The target is a flavin reductase-like domain protein from Bacillales. The site in question combines hydrophobic side chains on helices and strands with polar loops and several arginines.

Target sequence: MSNVSAEENKPNQLVSSEEFRNVIGHFASGVSIITVRESEVNYGITASAVSSVSLEPPMLLICANKSTGTCHAISKAGSFTVNILAENQIDLALQFARANTDKFQDINMSYGELGNPVLNDTLAQIECRVVEEVTGGTHSVFLAEVQTAKAAEKDPLVYFRGKFGEFNQTSR

The binder is a nanobody, starting from this sequence: QVQLQESGGGLVQPGGSLRLSCAASGDISSFNIMGWYRQSPGKQRELVATIIGMGFLDHVYSVKGRFTISRENAKNAWYLQMNSLKPEDTGVYYCHAEGYTGTESWGQGTQVTVSS

The two are predicted to dock like this:
Amino acid sequence: MSNVSAEENKPNQLVSSEEFRNVIGHFASGVSIITVRESEVNYGITASAVSSVSLEPPMLLICANKSTGTCHAISKAGSFTVNILAENQIDLALQFARANTDKFQDINMSYGELGNPVLNDTLAQIECRVVEEVTGGTHSVFLAEVQTAKAAEKDPLVYFRGKFGEFNQTSR
Amino acid sequence: QVQLQESGGGLVQPGGSLRLSCAASGDISSFNIMGWYRQSPGKQRELVATIIGMGFLDHVYSVKGRFTISRENAKNAWYLQMNSLKPEDTGVYYCHAEGYTGTESWGQGTQVTVSS
């Protein structure tokens, strides 16, 4: 009886959140802070779900939890900045992961071409206009066109299996 | 409204260990931050250890290397393992949680006393 686990075909038979968190954490990622200004208030949240989408036109996507103030602010503003973190910016990542503090106090930032915060000391800054917002479970996926992009000559903050790390270039 | 209840406190001799537990009345996947704070007499409440959500991934941070925080989603609980305890660790320990909108939840506290 090779299908003794016939329950595999049940409509709600999904991997557990705990198993999925463990497995997906094996996909190493950079760490970013998504920033937006809406109604004269600055919002930001630490995120790892950033992906390139297209070169022509230049597009990317981000995922943000629908329950956060930052997600709602992006929906209203129609734009955001992706601030990719450098290796020495763990404290900044932790600061923007919290919701109940003044995240922008003492932050070296400016406002970009789209009016959103740009965190000046980060590895890269990408200013984006939202094209489409799609629901993915608890999150919104924002598909966006890239207005501006610049990078500094710094090493990235890496995230792997729940730990921050460094990038070590291979000799090959 | 999720309620938090600490357990596992008590009297221990220097060098001993304790494991504190925080039981939540609801699903802890709704929390972005889970942690432990302590308060000694006459002092401000201070962070001891925390788990901070980073999208799907957690960052674990502890102020002292002797203390380790962990969580168990299936039991709606998180823990503080305290090893090599010193008299300076005496205080009331509170579990703490923060949701994605910044709403905080606190436990009632459990006493830890380290003395010979």

Residues are numbered sequentially along each chain, without an antibody numbering scheme. All structures and outcomes here are computed predictions, plausible but untested by experiment. Each round makes substitutions in the current lead, the best nanobody so far.

## Round 1: positions 57 and 98

The binder's Leu57 rests against target Tyr159, while its Glu98 forms a salt bridge with target Arg98 and hydrogen bonds to the adjoining backbone. Is binding worse or better with Leu57 to Glu and Glu98 to Trp?

Far worse, by prediction, and the variant cannot be placed reliably on the target. Losing a hydrophobic contact or a charge pair could each be responsible.

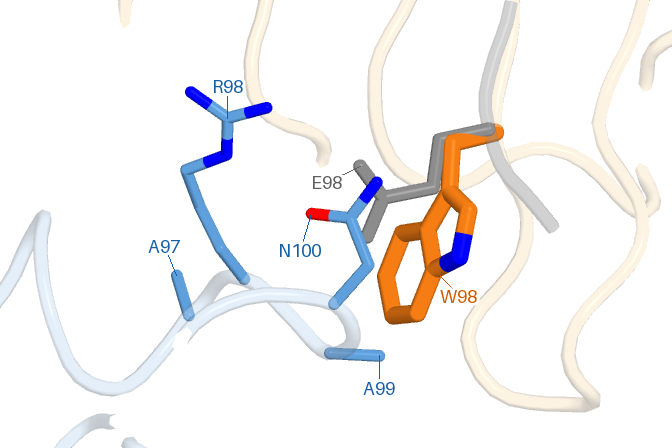
Glu98 to Trp, overlaid on the earlier design's pose, with the old side chain gray, the new one orange and target Ala97 through Asn100 blue. Dashes in these pictures mark polar contacts in a single prediction; some don't hold up in repeat predictions, and the text doesn't count them.

## Round 2: positions 56 and 100

The binder's Phe56 nestles among target Phe20, Ile24 and His139, and its Tyr100 lies along target Asn65, Ser67 and Thr68. Is binding weaker or stronger with Phe56 to Gln and Tyr100 to Ser?

Weaker, the model predicts, with no dependable structure. Trading two rings for smaller polar groups probably sacrifices packing.

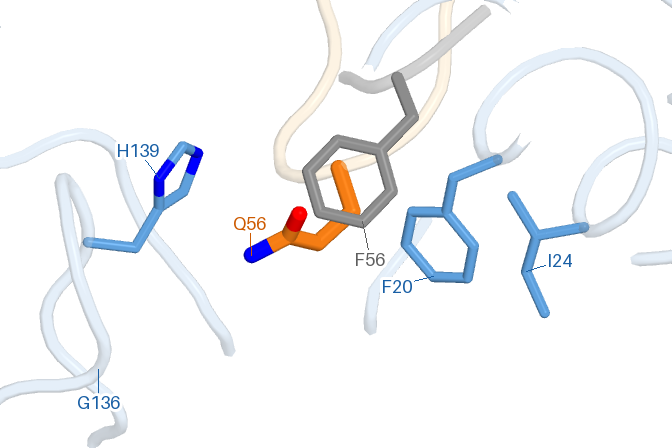
Phe56 to Gln beside target Phe20, Ile24 and His139.

## Round 3: positions 59 and 101

The binder's His59 contacts target Leu94, Tyr159 and Phe164, whereas its Thr101 only grazes target Ser67 and Ala99. Would you rate His59 to Val with Thr101 to Leu as positive, negative or null for affinity?

Null is the prediction, so the starting design stays. Valine packs against target Tyr159 and Phe164, and leucine remains peripheral. Neither original side chain seems essential.

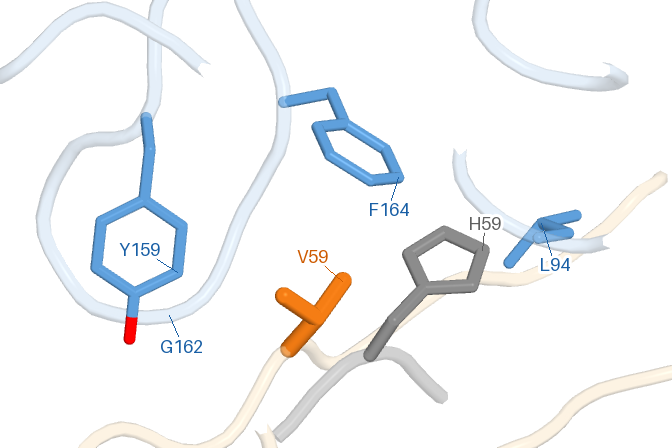
His59 to Val near target Leu94, Tyr159 and Phe164.

## Round 4: positions 33 and 58

The binder's Ile33 leans on target Arg98, and the backbone of its Asp58 hydrogen bonds to target Tyr159. Would you keep or drop a variant with Ile33 to Phe and Asp58 to Ser?

Keep it: predicted binding improves, and it becomes the current lead. Both positions retain their partners while some contacts elsewhere disappear, so the contacts do not explain the gain. A ring may suit arginine's flat charged group, but either substitution could be responsible.

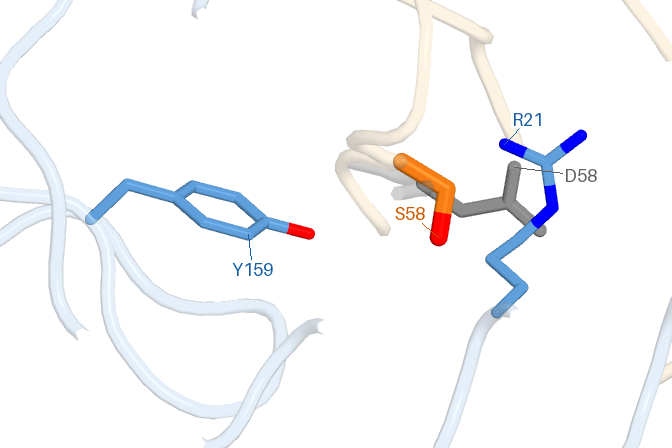
Asp58 to Ser with target Arg21 and Tyr159.

## Round 5: positions 57 and 98

The binder's Leu57 now touches target Arg21, Ser48 and Tyr159, and its Glu98 still pairs with target Arg98. True or false: with Leu57 to Val and Glu98 to Gln, the nanobody binds less well than the current lead?

True, far less well in the prediction, and no trustworthy pose emerges. Glutamine has glutamate's shape without its charge, which hints at the salt bridge, though the shorter valine may contribute.

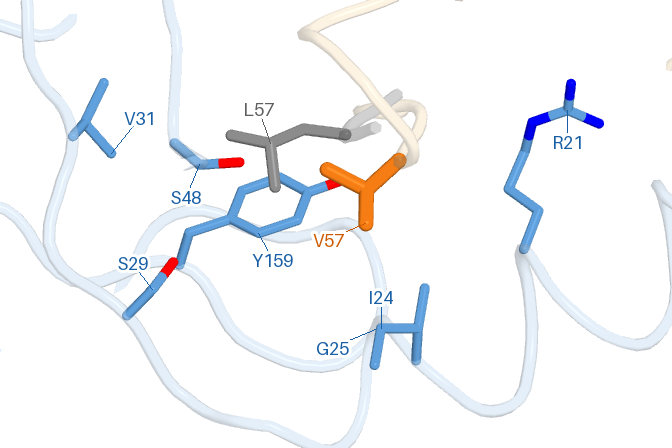
Leu57 to Val amid target Arg21, Gly25, Ser48 and Tyr159.

## Round 6: position 57

The binder's Leu57 sets its side chain against target Ser48 and Tyr159. Does Leu57 to Glu, on its own, do anything to binding?

Yes, it weakens predicted binding. Glutamate still reaches target Tyr159 and hydrogen bonds to the backbone of target Gly25, but that probably fails to repay the cost of pulling a charge out of water.

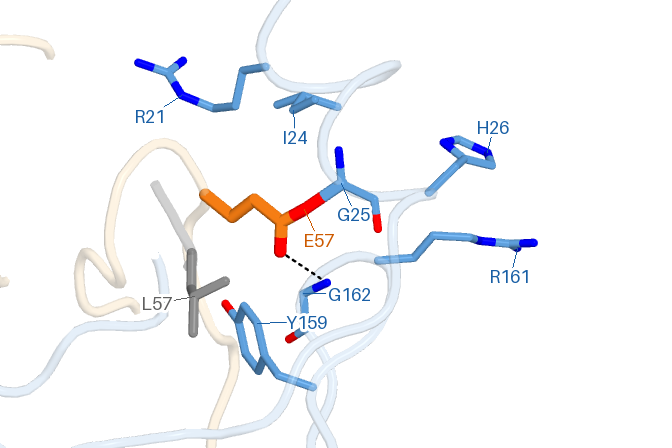
Leu57 to Glu near target Arg21, Gly25 and Tyr159.

## Round 7: position 98

The binder's Glu98 pairs with target Arg98 and rests on target Asn100. Is binding worse or better with Glu98 to Tyr alone?

It is computed to be far worse, with no reliable placement. Here the damage traces to one position, likely because a bulky, neutral ring cannot replace an acid facing arginine.

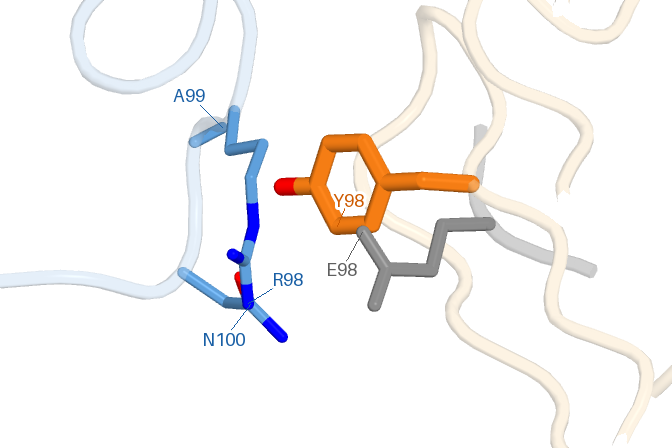
Glu98 to Tyr beside target Arg98, Ala99 and Asn100.

## Round 8: positions 33 and 98

The binder's Phe33 and Glu98 both engage target Arg98, one by packing and one by charge. Weaker or stronger: the nanobody with Phe33 to Val and Glu98 to His?

Much weaker, as modelled, and its pose is uncertain. The smaller valine may matter, but the result fits a pattern: every variant lacking the acid has fared very badly.

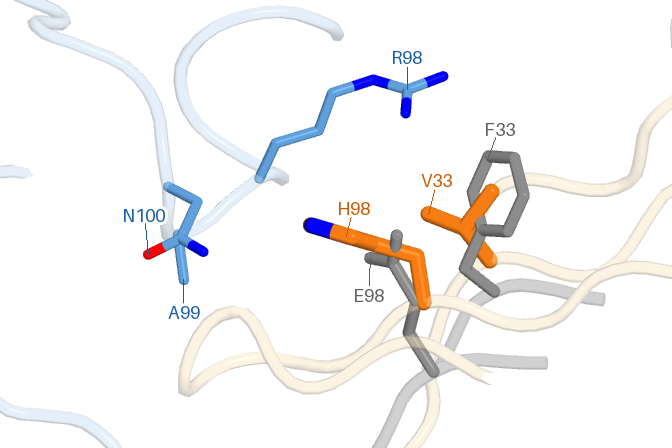
Glu98 to His and Phe33 to Val with target Arg98, Ala99 and Asn100.

## Round 9: positions 56 and 102

In the current lead, Phe56 touches target Ala49 and bonds through its backbone to target Arg21, while the Gly102 backbone bonds to target Asn100. Is Phe56 to Asn with Gly102 to Asp positive, negative or null for affinity?

Negative, the prediction says. Asparagine keeps its backbone hydrogen bond and adds a bond to target His139, but aspartate only skims the target. Either the missing ring or the lost bond to target Asn100 could explain the decline.

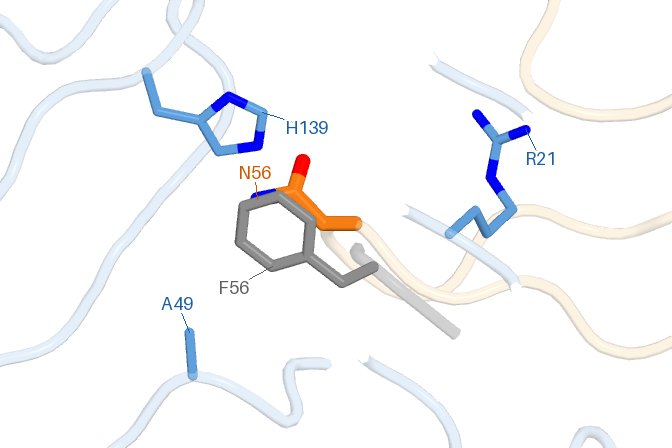
Phe56 to Asn near target Arg21, Ala49 and His139.

## Round 10: position 54

The binder's Met54 sits among target Thr46, Ala97 and Phe164. Would you keep Met54 to Ile or drop it?

Keep it; computed binding improves, and the substitution joins the current lead. Isoleucine packs against target Ala97, Tyr159 and Phe164, and its backbone takes over the hydrogen bond to that tyrosine from binder Ser58. A branched, less flexible side chain plausibly fits this hydrophobic patch while giving up less freedom.

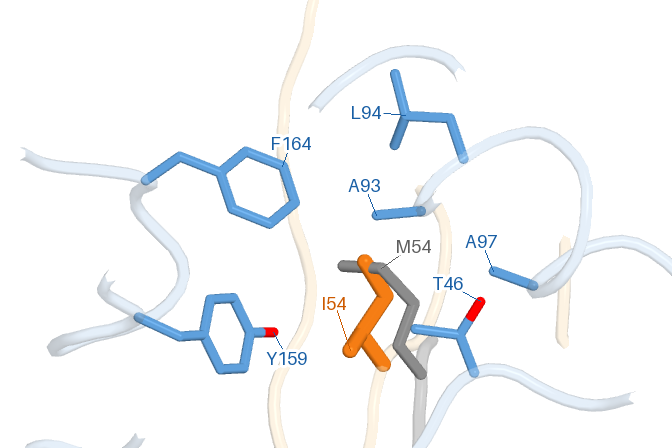
Met54 to Ile among target Thr46, Ala97, Tyr159 and Phe164.

## Round 11: positions 33 and 98

The binder's Phe33 and Glu98 still share target Arg98. True or false: Phe33 to Trp with Glu98 to Asp falls short of the current lead?

True, it is predicted to bind less well, although both the packing and the salt bridge survive. The loss is milder than when the acid is removed, suggesting that charge matters most, while the shorter reach or the larger ring spoils the fit.

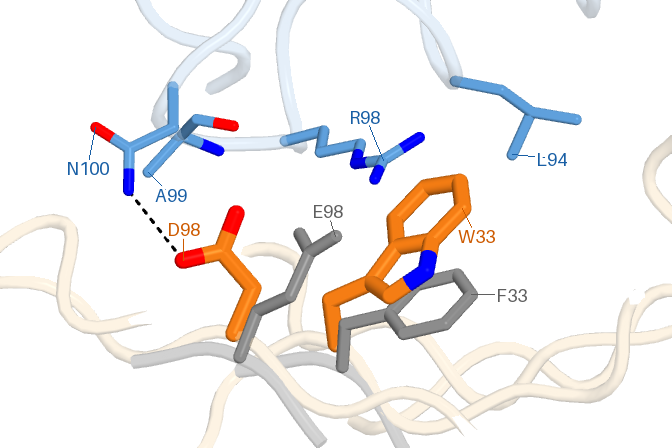
Glu98 to Asp and Phe33 to Trp beside target Leu94, Arg98 and Asn100.

## Round 12: positions 29 and 101

The binder's Ser29 has no steady partner, and its Thr101 just brushes target Ser67 and Ala99. Do Ser29 to Asp and Thr101 to Ser affect binding at all?

Yes, they strengthen predicted binding, and both are carried forward. Aspartate forms a salt bridge with target Arg21, serine stays at the margin, and packing appears elsewhere with target Ile24, Asn65 and Leu94. The bridge is a tempting explanation, but this pair does not isolate it.

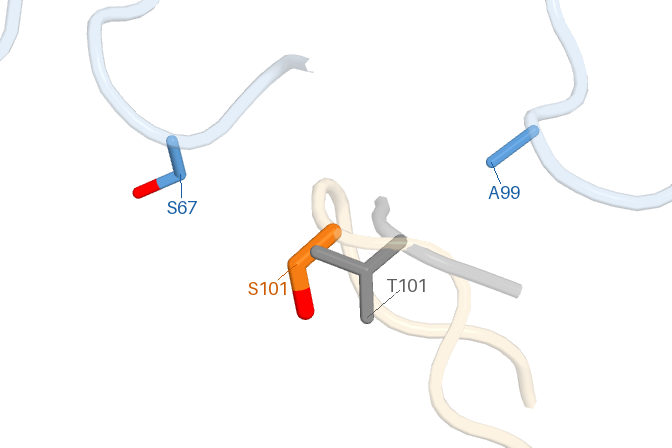
Thr101 to Ser near target Ser67 and Ala99.

## Round 13: positions 33 and 55

The binder's Phe33 lies against target Arg98, and its Gly55 scarcely reaches target Ser48. Is binding worse or better with Phe33 to Ile and Gly55 to Asp?

Worse, according to the model. Isoleucine still meets the arginine, and aspartate adds hydrogen bonds to target Ser48 and Ala49, yet contacts with target Arg21, Ile24 and Asn100 are lost. Replacing glycine may shift the loop, or the ring may be missed.

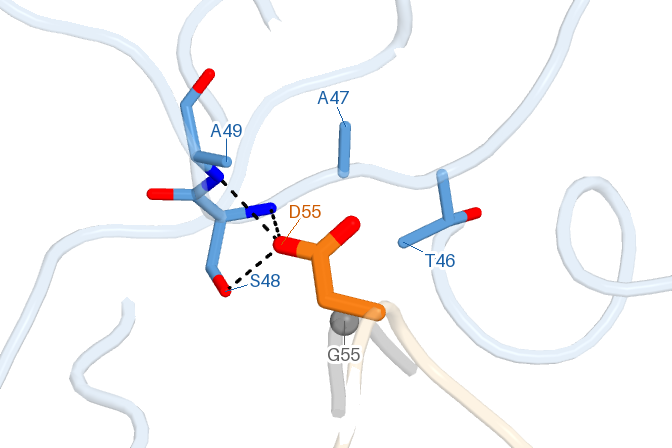
Gly55 to Asp alongside target Thr46, Ala47, Ser48 and Ala49.

## Round 14: position 100

The binder's Tyr100 covers target Asn65, Ser67 and Thr68. Is binding weaker or stronger with Tyr100 to Phe?

Neither; the prediction is about the same, and tyrosine stays. Phenylalanine covers the same residues, so the hydroxyl appears dispensable.

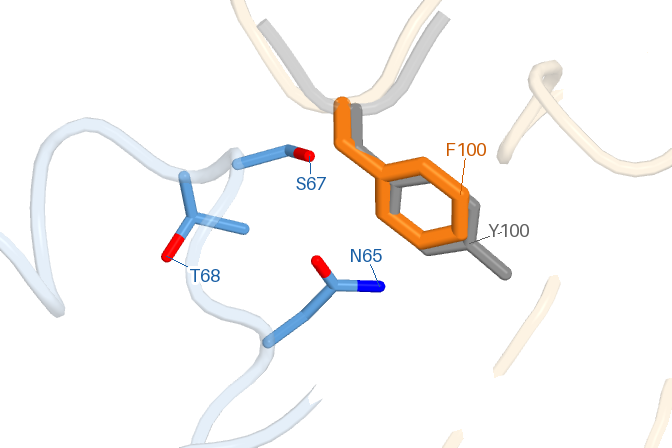
Tyr100 to Phe with target Asn65, Ser67 and Thr68.

## Round 15: position 29

The binder's Asp29 pairs with target Arg21. How would you rate Asp29 to Asn for affinity: positive, negative or null?

Null, as computed, so the current lead stands. Asparagine hardly contacts the arginine, which suggests that this salt bridge is worth little and is unlikely to explain round 12 by itself.

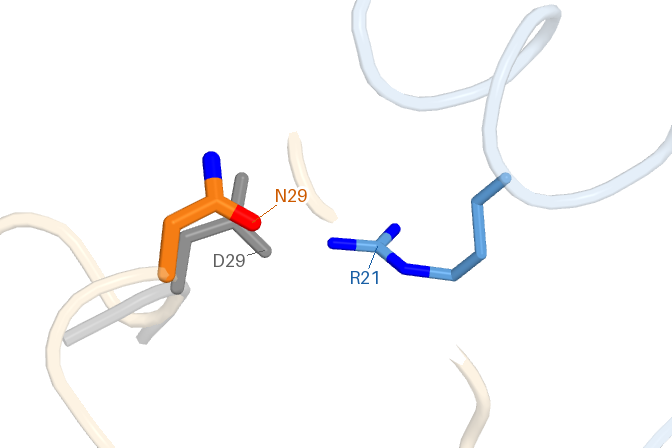
Asp29 to Asn beside target Arg21.

## Round 16: positions 99 and 100

The binder's Gly99 grazes target Ala99, and its Tyr100 spans target Asn65, Ser67 and Thr68. Would you keep or drop Gly99 to Lys with Tyr100 to Lys?

Either way, expected binding hardly shifts, and the pair is not carried forward. Binder Lys99 stays marginal, while Lys100 packs only against target Asn65. This polar edge apparently does not require a ring, which points suspicion in round 2 toward the loss of binder Phe56.

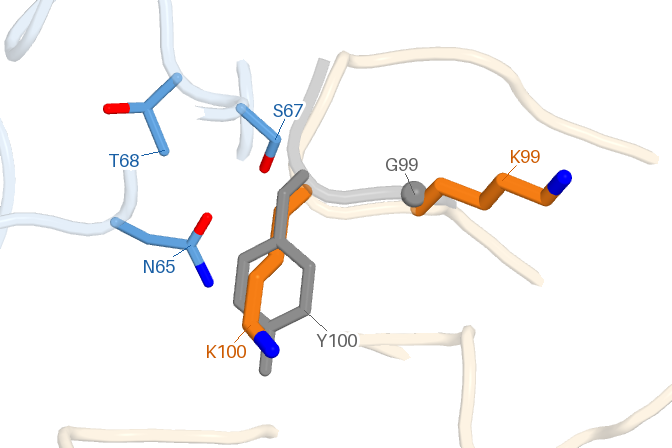
Tyr100 to Lys and Gly99 to Lys with target Asn65, Ser67 and Thr68.

## Round 17: positions 57 and 58

The binder's Leu57 is now surrounded by target Arg21, Gly25, Tyr159, Arg161 and Gly162, while its Ser58 makes only glancing contact. True or false: Leu57 to Thr with Ser58 to Tyr binds less well than the current lead?

True, and the predicted loss is large, leaving no credible pose. Threonine may underfill leucine's space, or tyrosine may crowd the interface.

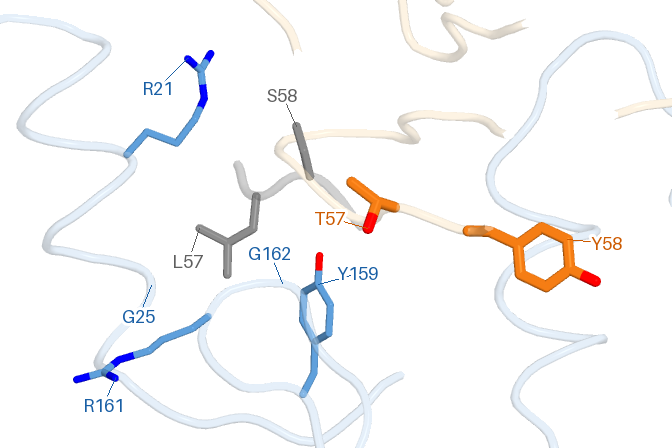
Leu57 to Thr and Ser58 to Tyr, overlaid on the earlier design's pose, with target Arg21, Gly25, Tyr159, Arg161 and Gly162.

## What the target wants

The best design comes from round 12 and carries Ser29 to Asp, Ile33 to Phe, Met54 to Ile, Asp58 to Ser and Thr101 to Ser. It is predicted to bind far better than the start, with moderate confidence in the modelled interface.

Final sequence: QVQLQESGGGLVQPGGSLRLSCAASGDIDSFNFMGWYRQSPGKQRELVATIIGIGFLSHVYSVKGRFTISRENAKNAWYLQMNSLKPEDTGVYYCHAEGYSGTESWGQGTQVTVSS

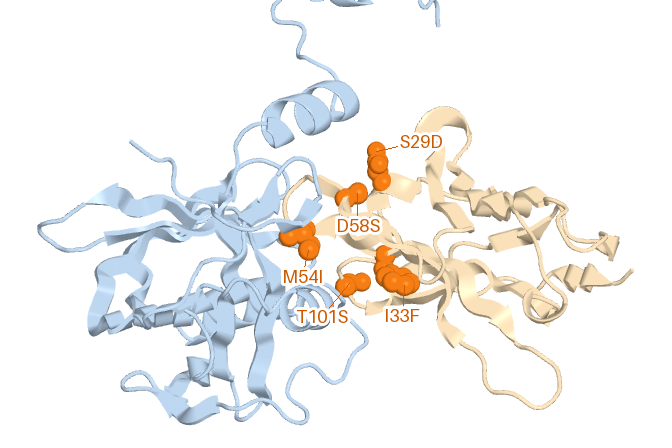
The final complex, with the target pale blue, the binder pale orange and side chains that differ from the start as orange spheres.

Above all, the predictions favor glutamate at binder position 98, facing target Arg98, with binder Phe33 packed against the same arginine. They also favor a hydrophobic CDR2 loop: Ile54 against target Tyr159 and Phe164, Phe56 against target Phe20 and Ile24, and Leu57 against target Gly25 and Tyr159. Binder positions 29, 59 and 99 to 101 look more forgiving.

They argue against removing the acid at binder position 98 or adding one at 57 and, less certainly, against polar replacements at 56. New hydrogen bonds from this loop repeatedly accompany weaker predicted binding, so preserving its hydrophobic fit looks the better course.